Researcher: The target is a RidA family protein from Pseudomonadota.

Target sequence: MPLDPATGACPVRQPSPPPPQGLYVPARRHNDLVFVSGMTPRRNGVLLHAGQVAADAPAELYEEAVRLATGNALQAAETQLRSAERIASVVSLTVYVNAPPGFTRHSQIADIASRHIQDRLPAVLPSRAAIGVASLPGNAVVEISMIASVSSGD

Starting minibinder sequence: DRRRRAIRAIVRYQANLYERLRRLFEAGLLDKDALRQAYALMEKFRRRYGEEYERMAAEVFRLFEELLRQ

Backbone model:
Amino acid sequence: MPLDPATGACPVRQPSPPPPQGLYVPARRHNDLVFVSGMTPRRNGVLLHAGQVAADAPAELYEEAVRLATGNALQAAETQLRSAERIASVVSLTVYVNAPPGFTRHSQIADIASRHIQDRLPAVLPSRAAIGVASLPGNAVVEISMIASVSSGD
Amino acid sequence: DRRRRAIRAIVRYQANLYERLRRLFEAGLLDKDALRQAYALMEKFRRRYGEEYERMAAEVFRLFEELLRQ
């Protein structure tokens, strides 16, 4: 699902990326790379998915949370595009999972983000870390950060 | 058993999600699209886990359906 090059808008009908929750920007561009701040599954400024992942639940339960957070990250990256530019790929993907002790299925949850990226971009898979953490802001179930690359156009 | 534990974890998560979404929706901070997405996932789990899930999630289904009718 590529960006509309005329407007830079993503055809996925998501709201603007969440505003920063502190002294940082949602995304920062350096040359052809965009460094995206950690995004939680917020819509219109409000967090929709909170709590720890459950060890016994299938990763699919968290699909909408991960897709929303990944979409927010891609949308933040899109704010850094110039006219006619596109996000060419996600180079590096970090998925933080609000996980209880003993949780071991981080990669299955992170695969939802990888799949969402493949659905949105015609590029190869990103490099990736899938990390369990003791807590996330607002008790979010996941947080996604990324480094994206920009096509330079012609 | 593992299946029943999985169903309990799913229902617990979905009940907590309902409470969060309800509060936000009733405060005017959320539209129905978020509610519909959560409900659609419940229907997906109904197909996957069948009657055992449906019985355990019955109250959450009813609550979402009531909220969606508003």
């Amino acid at each position: 699902m590529p960006l509309d090059p005329a407007t830079g808008a993503c055809p996925v009908r998501q709201p603007s990326p969440p505003p920063p929750q502190g002294l940082y920007v949602p995304a920062r561009r350096h040359n052809d790379l965009v460094f995206v701040s950690g995004m939680t599954p917020r819509r219109n400024g409000v967090l929709l998915h909170a709590g720890q992942v459950a060890a016994d639940a299938p990763a699919e339960l968290y699909e909408e949370a991960v897709r929303l957070a990944t979409g927010n990250a891609l949308q933040a990256a899109e704010t850094q595009l110039r006219s006619a530019e596109r996000i060419a790929s996600v180079v590096s993907l970090t998925v933080y999972v609000n996980a209880p002790p003993g949780f071991t299925r981080h990669s299955q949850i992170a695969d939802i983000a990888s799949r969402h990226i493949q659905d949105r971009l015609p590029a190869v898979l990103p490099s990736r870390a899938a990390i369990g953490v003791a807590s996330l802001p607002g008790n979010a179930v996941v947080e996604i950060s990324m480094i994206a690359s920009v096509s330079s156009g012609d | 058993d593992r299946r029943r534990r999985a169903i309990r974890a799913i229902v617990r998560y979905q009940a907590n999600l309902y409470e969060r979404l309800r509060r936000l929706f009733e405060a005017g901070l959320l539209d129905k699209d978020a509610l519909r997405q959560a409900y659609a996932l419940m229907e997906k789990f109904r197909r996957r886990y069948g009657e055992e899930y449906e019985r355990m999630a019955a109250e959450v289904f009813r609550l979402f359906e009531e909220l969606l009718r508003q």

Modeller: All structures and outcomes here are computed predictions, not experimental measurements.

Researcher: Say we engineer Ala6Tyr+Ala9Leu into the starting binder, our reference. Gain, loss, or no real change in binding?

Modeller: A large predicted loss, so the reference stays. On the binder's first helix, Ala6 only grazes target Asp56, whereas Tyr6 rests on target Pro58. Position 9 shifts from target Ala57 to Asp56, and binder Arg5 stops packing there. The added bulk may crowd this target loop.

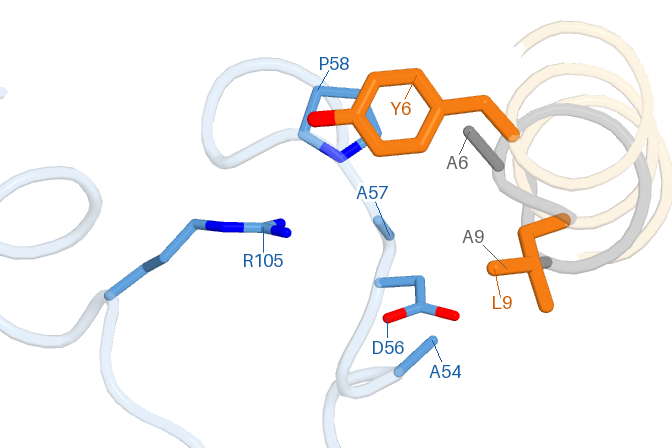
Ala6Tyr+Ala9Leu near target Asp56, Ala57 and Pro58, with old side chains gray, new ones orange and target residues blue. In every panel, a dashed line is a polar contact in that particular model; the description keeps to bonds found in a majority of the models.

Researcher: Does Lys44Asn+Tyr49Phe disrupt the binder's association with the target?

Modeller: Yes, predicted association weakens, and the mutant is dropped. On the second helix, the shorter, neutral Asn44 loses lysine's salt bridge to target Glu63. Binder Phe49 brushes target Pro58 as tyrosine does, but lacks the hydroxyl. Either edit could be responsible.

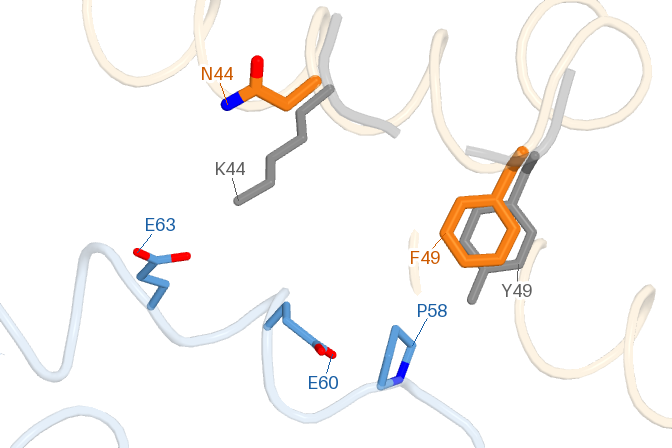
Lys44Asn+Tyr49Phe beside target Pro58, Glu60 and Glu63.

Researcher: Does Arg20Lys+Tyr49Ser reduce the binder's affinity for the target?

Modeller: Yes, predicted affinity falls sharply, so neither edit is kept. In the reference, first-helix Arg20 lies against target Leu48. The mutant cannot be placed reliably, leaving its contacts unknown. Binder Tyr49 hardly meets the target, so its ring might instead support the binder's fold.

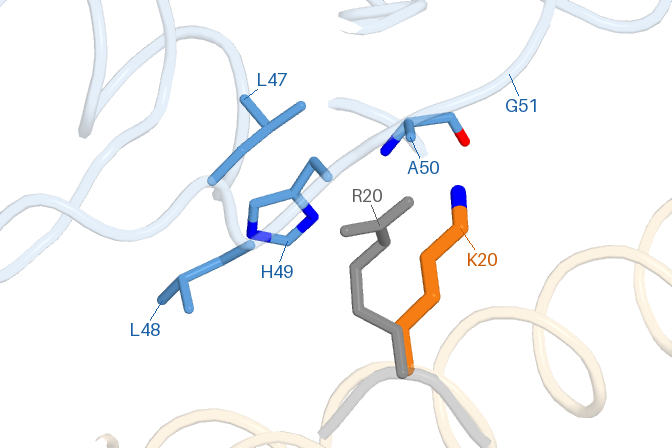
Arg20Lys, laid onto the reference pose, near target Leu47, Leu48 and His49.

Researcher: Does Leu17Asp+Leu21Met leave binding intact?

Modeller: Yes, predicted binding is essentially untouched, and the reference stands. On the first helix, Asp17 replaces leucine's packing against target His49 with a hydrogen bond, while binder Tyr13 loses its own bond to that histidine. Position 21 gives up target Leu48 and only skims His49. The new bond may offset these losses.

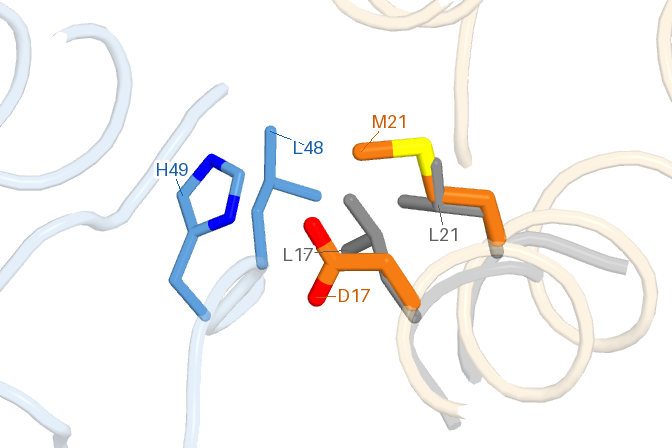
Leu17Asp+Leu21Met with target Leu48 and His49.

Researcher: Say we introduce Ile10Ala+Asp33Gln. Gain, loss, or no real change?

Modeller: No real change is predicted, so we keep the reference. First-helix Ile10 covers target Pro58 and Leu61, while the smaller alanine retains just Leu61. Position 33, on the second helix, stays at the fringe of target Arg43. Neither original side chain seems essential.

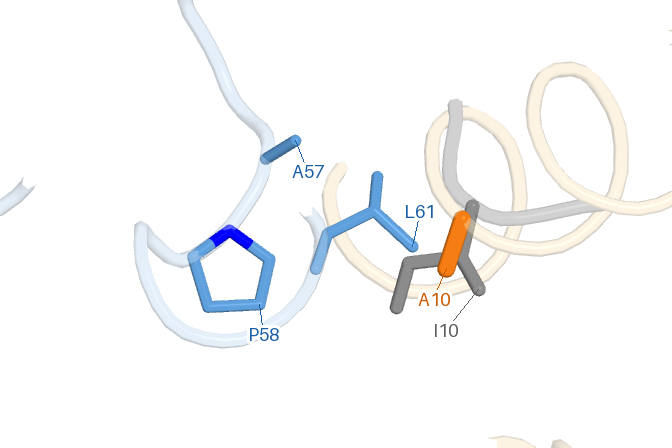
Ile10Ala beside target Ala57, Pro58 and Leu61.

Researcher: Does Ala6Lys+Gln37Tyr disrupt association?

Modeller: Yes, severely in the prediction, and both edits are discarded. Binder Lys6 reaches target Pro58, and binder Arg5 again loses its packing against target Asp56. On the second helix, Tyr37 trades glutamine's hydrogen bond to target Arg43 for one to Glu64. It also leans on target Leu48, which binder Leu30 releases. Either larger residue may be displacing a useful neighbour.

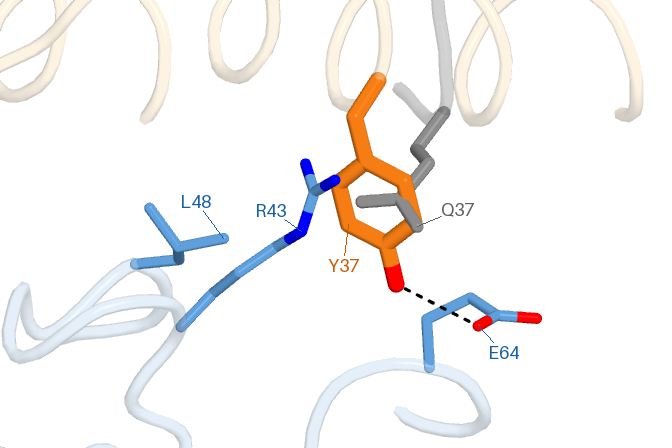
Gln37Tyr among target Arg43, Leu48 and Glu64.

Researcher: Does Gln37Glu+Lys44Ala reduce affinity?

Modeller: No, computed affinity seems steady, and the reference is unchanged. Binder Glu37 turns the hydrogen bond with target Arg43 into a salt bridge, but sits near the like charge of target Glu64. Binder Ala44 cannot bridge to target Glu63. Either the effects cancel or that bridge matters little.

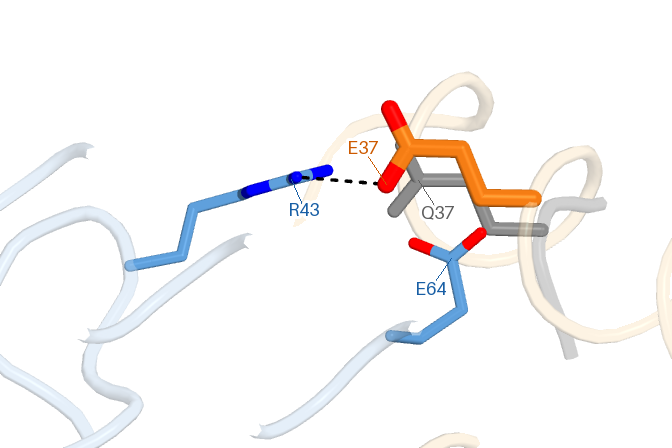
Gln37Glu with target Arg43 and Glu64.

Researcher: Does Ile10Tyr+Tyr13Leu leave binding intact?

Modeller: No, modelled binding is badly impaired, and the mutant is set aside. In the reference, binder Tyr13 hydrogen-bonds to target His49 and nestles against Leu61 and Tyr62. Leucine lacks both ring and hydroxyl, while tyrosine at position 10 may be too big beside target Pro58 and Leu61. No dependable bound structure emerges to tell these explanations apart.

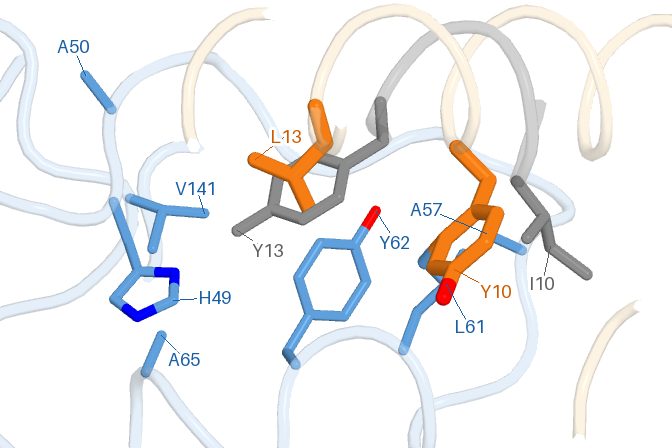
Ile10Tyr+Tyr13Leu near target His49, Ala57, Leu61 and Tyr62.

Researcher: Say we make Leu24Gln alone. Gain, loss, or no real change?

Modeller: No real change in predicted binding, and the edit is not adopted. Both side chains at this first-helix position lie against target Val46, suggesting that glutamine's methylene groups supply enough nonpolar surface.

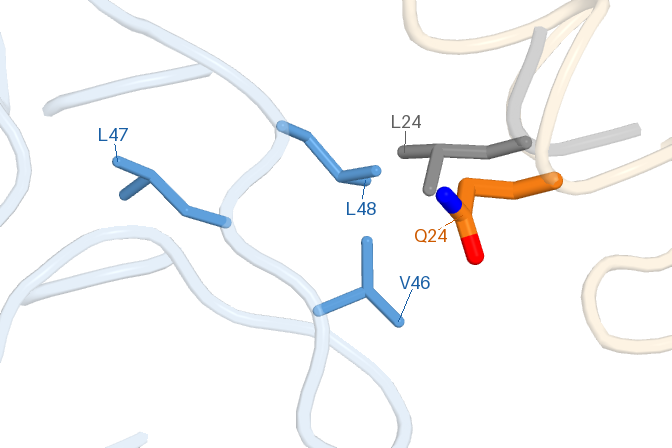
Leu24Gln beside target Val46, Leu47 and Leu48.

Researcher: Does Tyr13Leu+Arg48Gln disrupt association?

Modeller: Yes, predicted association is far weaker, so the reference holds. How this mutant would sit is uncertain, but neutral glutamine cannot keep the salt bridge from second-helix Arg48 to target Glu60. Both mutants containing Tyr13Leu fare badly, which implicates the binder's tyrosine without isolating it.

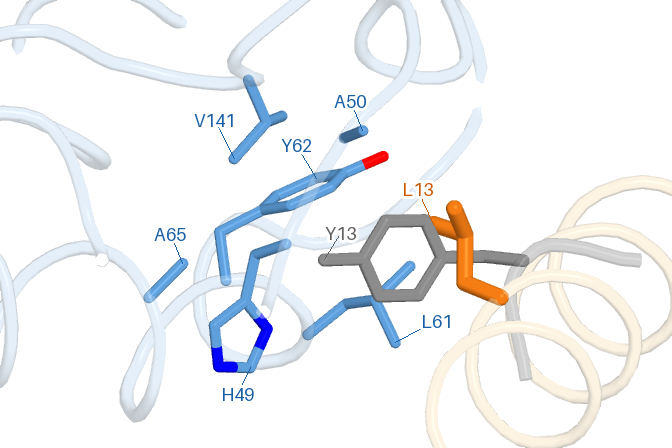
Tyr13Leu among target His49, Leu61 and Tyr62.

Researcher: Does Leu21Phe+Arg48Lys reduce affinity?

Modeller: No, predicted affinity increases, and this mutant becomes the reference. Binder Phe21 meets target Leu48 as leucine does, and binder Lys48 preserves the salt bridge to target Glu60. With the same partners, the contacts do not explain the gain. The broader ring may fit that target leucine better, but neither edit can be credited alone.

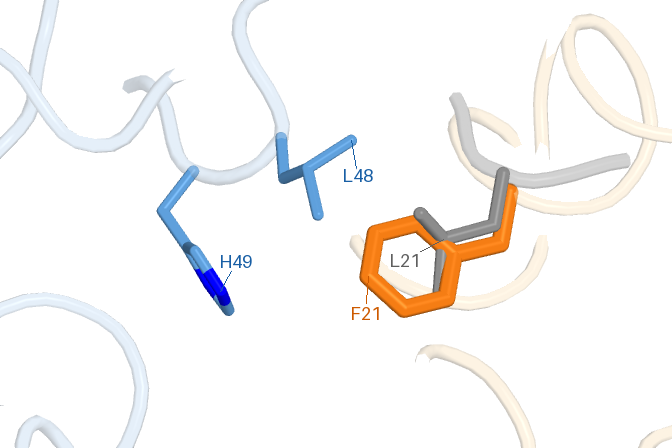
Leu21Phe with target Leu48 and His49.

Researcher: Does Leu30Phe+Phe45Met leave binding intact?

Modeller: No, it impairs predicted binding relative to the new reference, and is not kept. In the loop between the binder's first two helices, Phe30 loses leucine's hold on target Leu48. Second-helix Phe45 spans target Pro58, Glu60 and Leu61, whereas flexible methionine reaches only Glu60. Elsewhere, binder Asn16 gains a hydrogen bond to the backbone of target Ala50, but binder Ala9 leaves target Asp56 and Ala57. Lost nonpolar packing plausibly outweighs the gains.

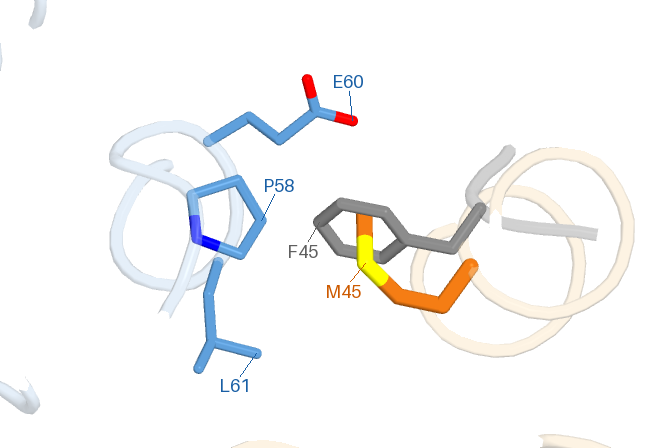
Phe45Met beside target Pro58, Glu60 and Leu61.

Researcher: Say we engineer in Ala34Tyr. Gain, loss, or no real change?

Modeller: No real change is computed, so alanine stays. On the second helix, Ala34 scarcely reaches target Arg43 and Leu48. Tyrosine presses against both, adds target Leu68 and hydrogen-bonds to target His49. However, binder Leu41 loses target Leu61, so the extra contact may come at the expense of fit elsewhere.

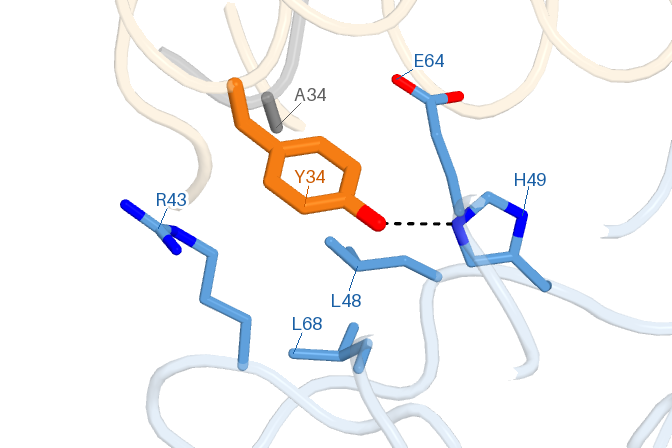
Ala34Tyr among target Arg43, Leu48, His49 and Leu68.

Researcher: Does Arg5Lys disrupt association?

Modeller: No, modelled association is about the same, and the reference remains. On the first helix, Lys5 keeps arginine's packing against target Asp56 but loses the salt bridge, suggesting that this bridge is dispensable.

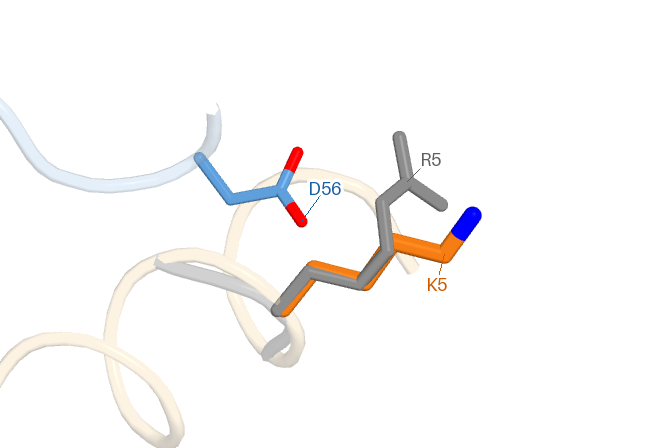
Arg5Lys next to target Asp56.

Researcher: Does Phe45Val+Tyr49Lys reduce affinity?

Modeller: Yes, expected affinity drops steeply, and the mutant is rejected. Its placement is too uncertain to assign contacts. Valine probably cannot cover target Pro58, Glu60 and Leu61 as phenylalanine does, and it suits helices less well. Still, every mutant replacing binder Tyr49 does worse, so that edit may contribute.

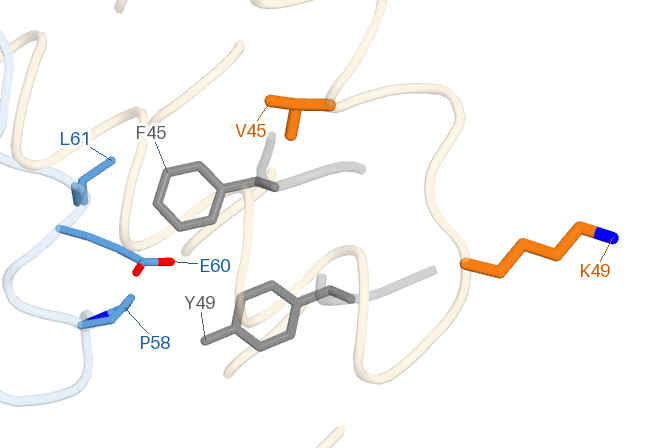
Phe45Val+Tyr49Lys, laid onto the reference pose, near target Pro58, Glu60 and Leu61.

Researcher: Does Ala6Phe+Leu30Phe leave binding intact?

Modeller: No, predicted binding suffers greatly, and neither edit carries forward. Where binder Ala6 makes only glancing contact, phenylalanine spreads over target Asp56, Ala57 and Pro58, while binder Arg5 and Ala9 lose their packing there. Binder Phe30 again misses target Leu48. Crowding would fit every enlargement of position 6, though each comes with another edit.

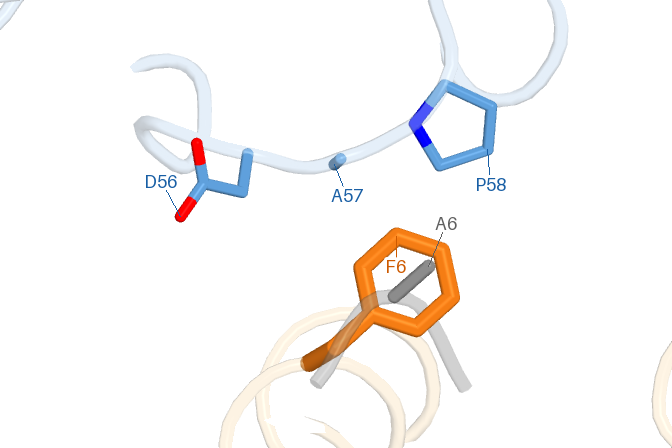
Ala6Phe beside target Asp56, Ala57 and Pro58.

Researcher: Say we introduce Leu41Asn. Gain, loss, or no real change?

Modeller: A predicted gain, making this mutant the reference. On the second helix, Leu41 rests on target Leu61, whereas asparagine lies against target Glu64 and hydrogen-bonds to it. Binder Gln37 also bonds to that glutamate, and binder Ala34 settles against target Arg43. Amides donate hydrogen bonds well to a carboxylate, which apparently outweighs binder Lys44 losing target Glu63 and binder Phe45 losing target Pro58.

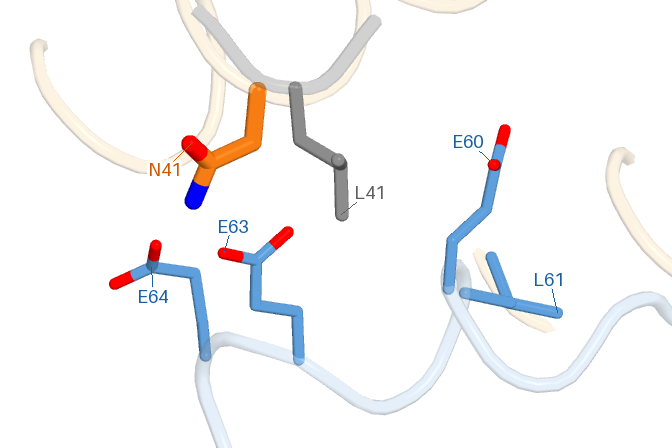
Leu41Asn with target Leu61, Glu63 and Glu64.

Researcher: Which design is best overall?

Modeller: The one carrying Leu21Phe+Leu41Asn+Arg48Lys. It is predicted to bind far better than the start, with a confidently modelled interface.

Final sequence: DRRRRAIRAIVRYQANLYERFRRLFEAGLLDKDALRQAYANMEKFRRKYGEEYERMAAEVFRLFEELLRQ

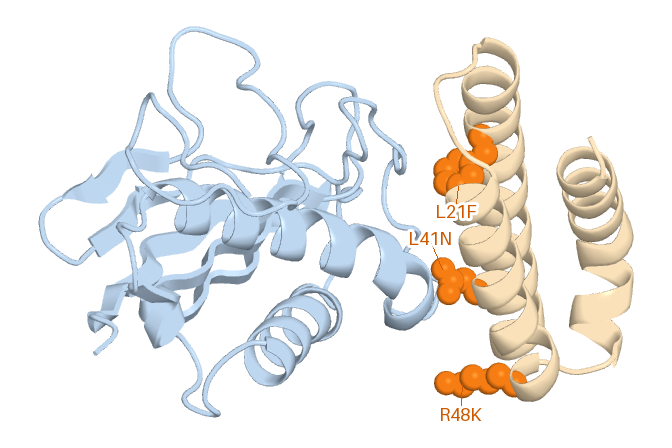
The final complex, with the target pale blue, the binder pale orange and the Leu21Phe+Leu41Asn+Arg48Lys side chains as orange spheres.

Researcher: What does this target want from a binder?

Modeller: The predictions favor covering two nonpolar patches. Around target Leu61, that means aromatic binder residues Tyr13 and Phe45, with the tyrosine also bonding to target His49, plus isoleucine or alanine at binder position 10. At target Val46 and Leu48, it means binder Arg20, Phe21 and Leu30, with leucine or glutamine at position 24.

Beside these patches, they favor amides at binder positions 37 and 41 facing target Glu64, and a positive residue at position 48 facing target Glu60. Leu41Asn has the clearest support, being the only gain from a lone edit. The salt bridges from binder Arg5 and Lys44 appear optional.

They disfavor bulk at binder position 6, phenylalanine at 30, losing the rings at 13 or 45, and replacing Tyr49, although all these warnings come from paired edits.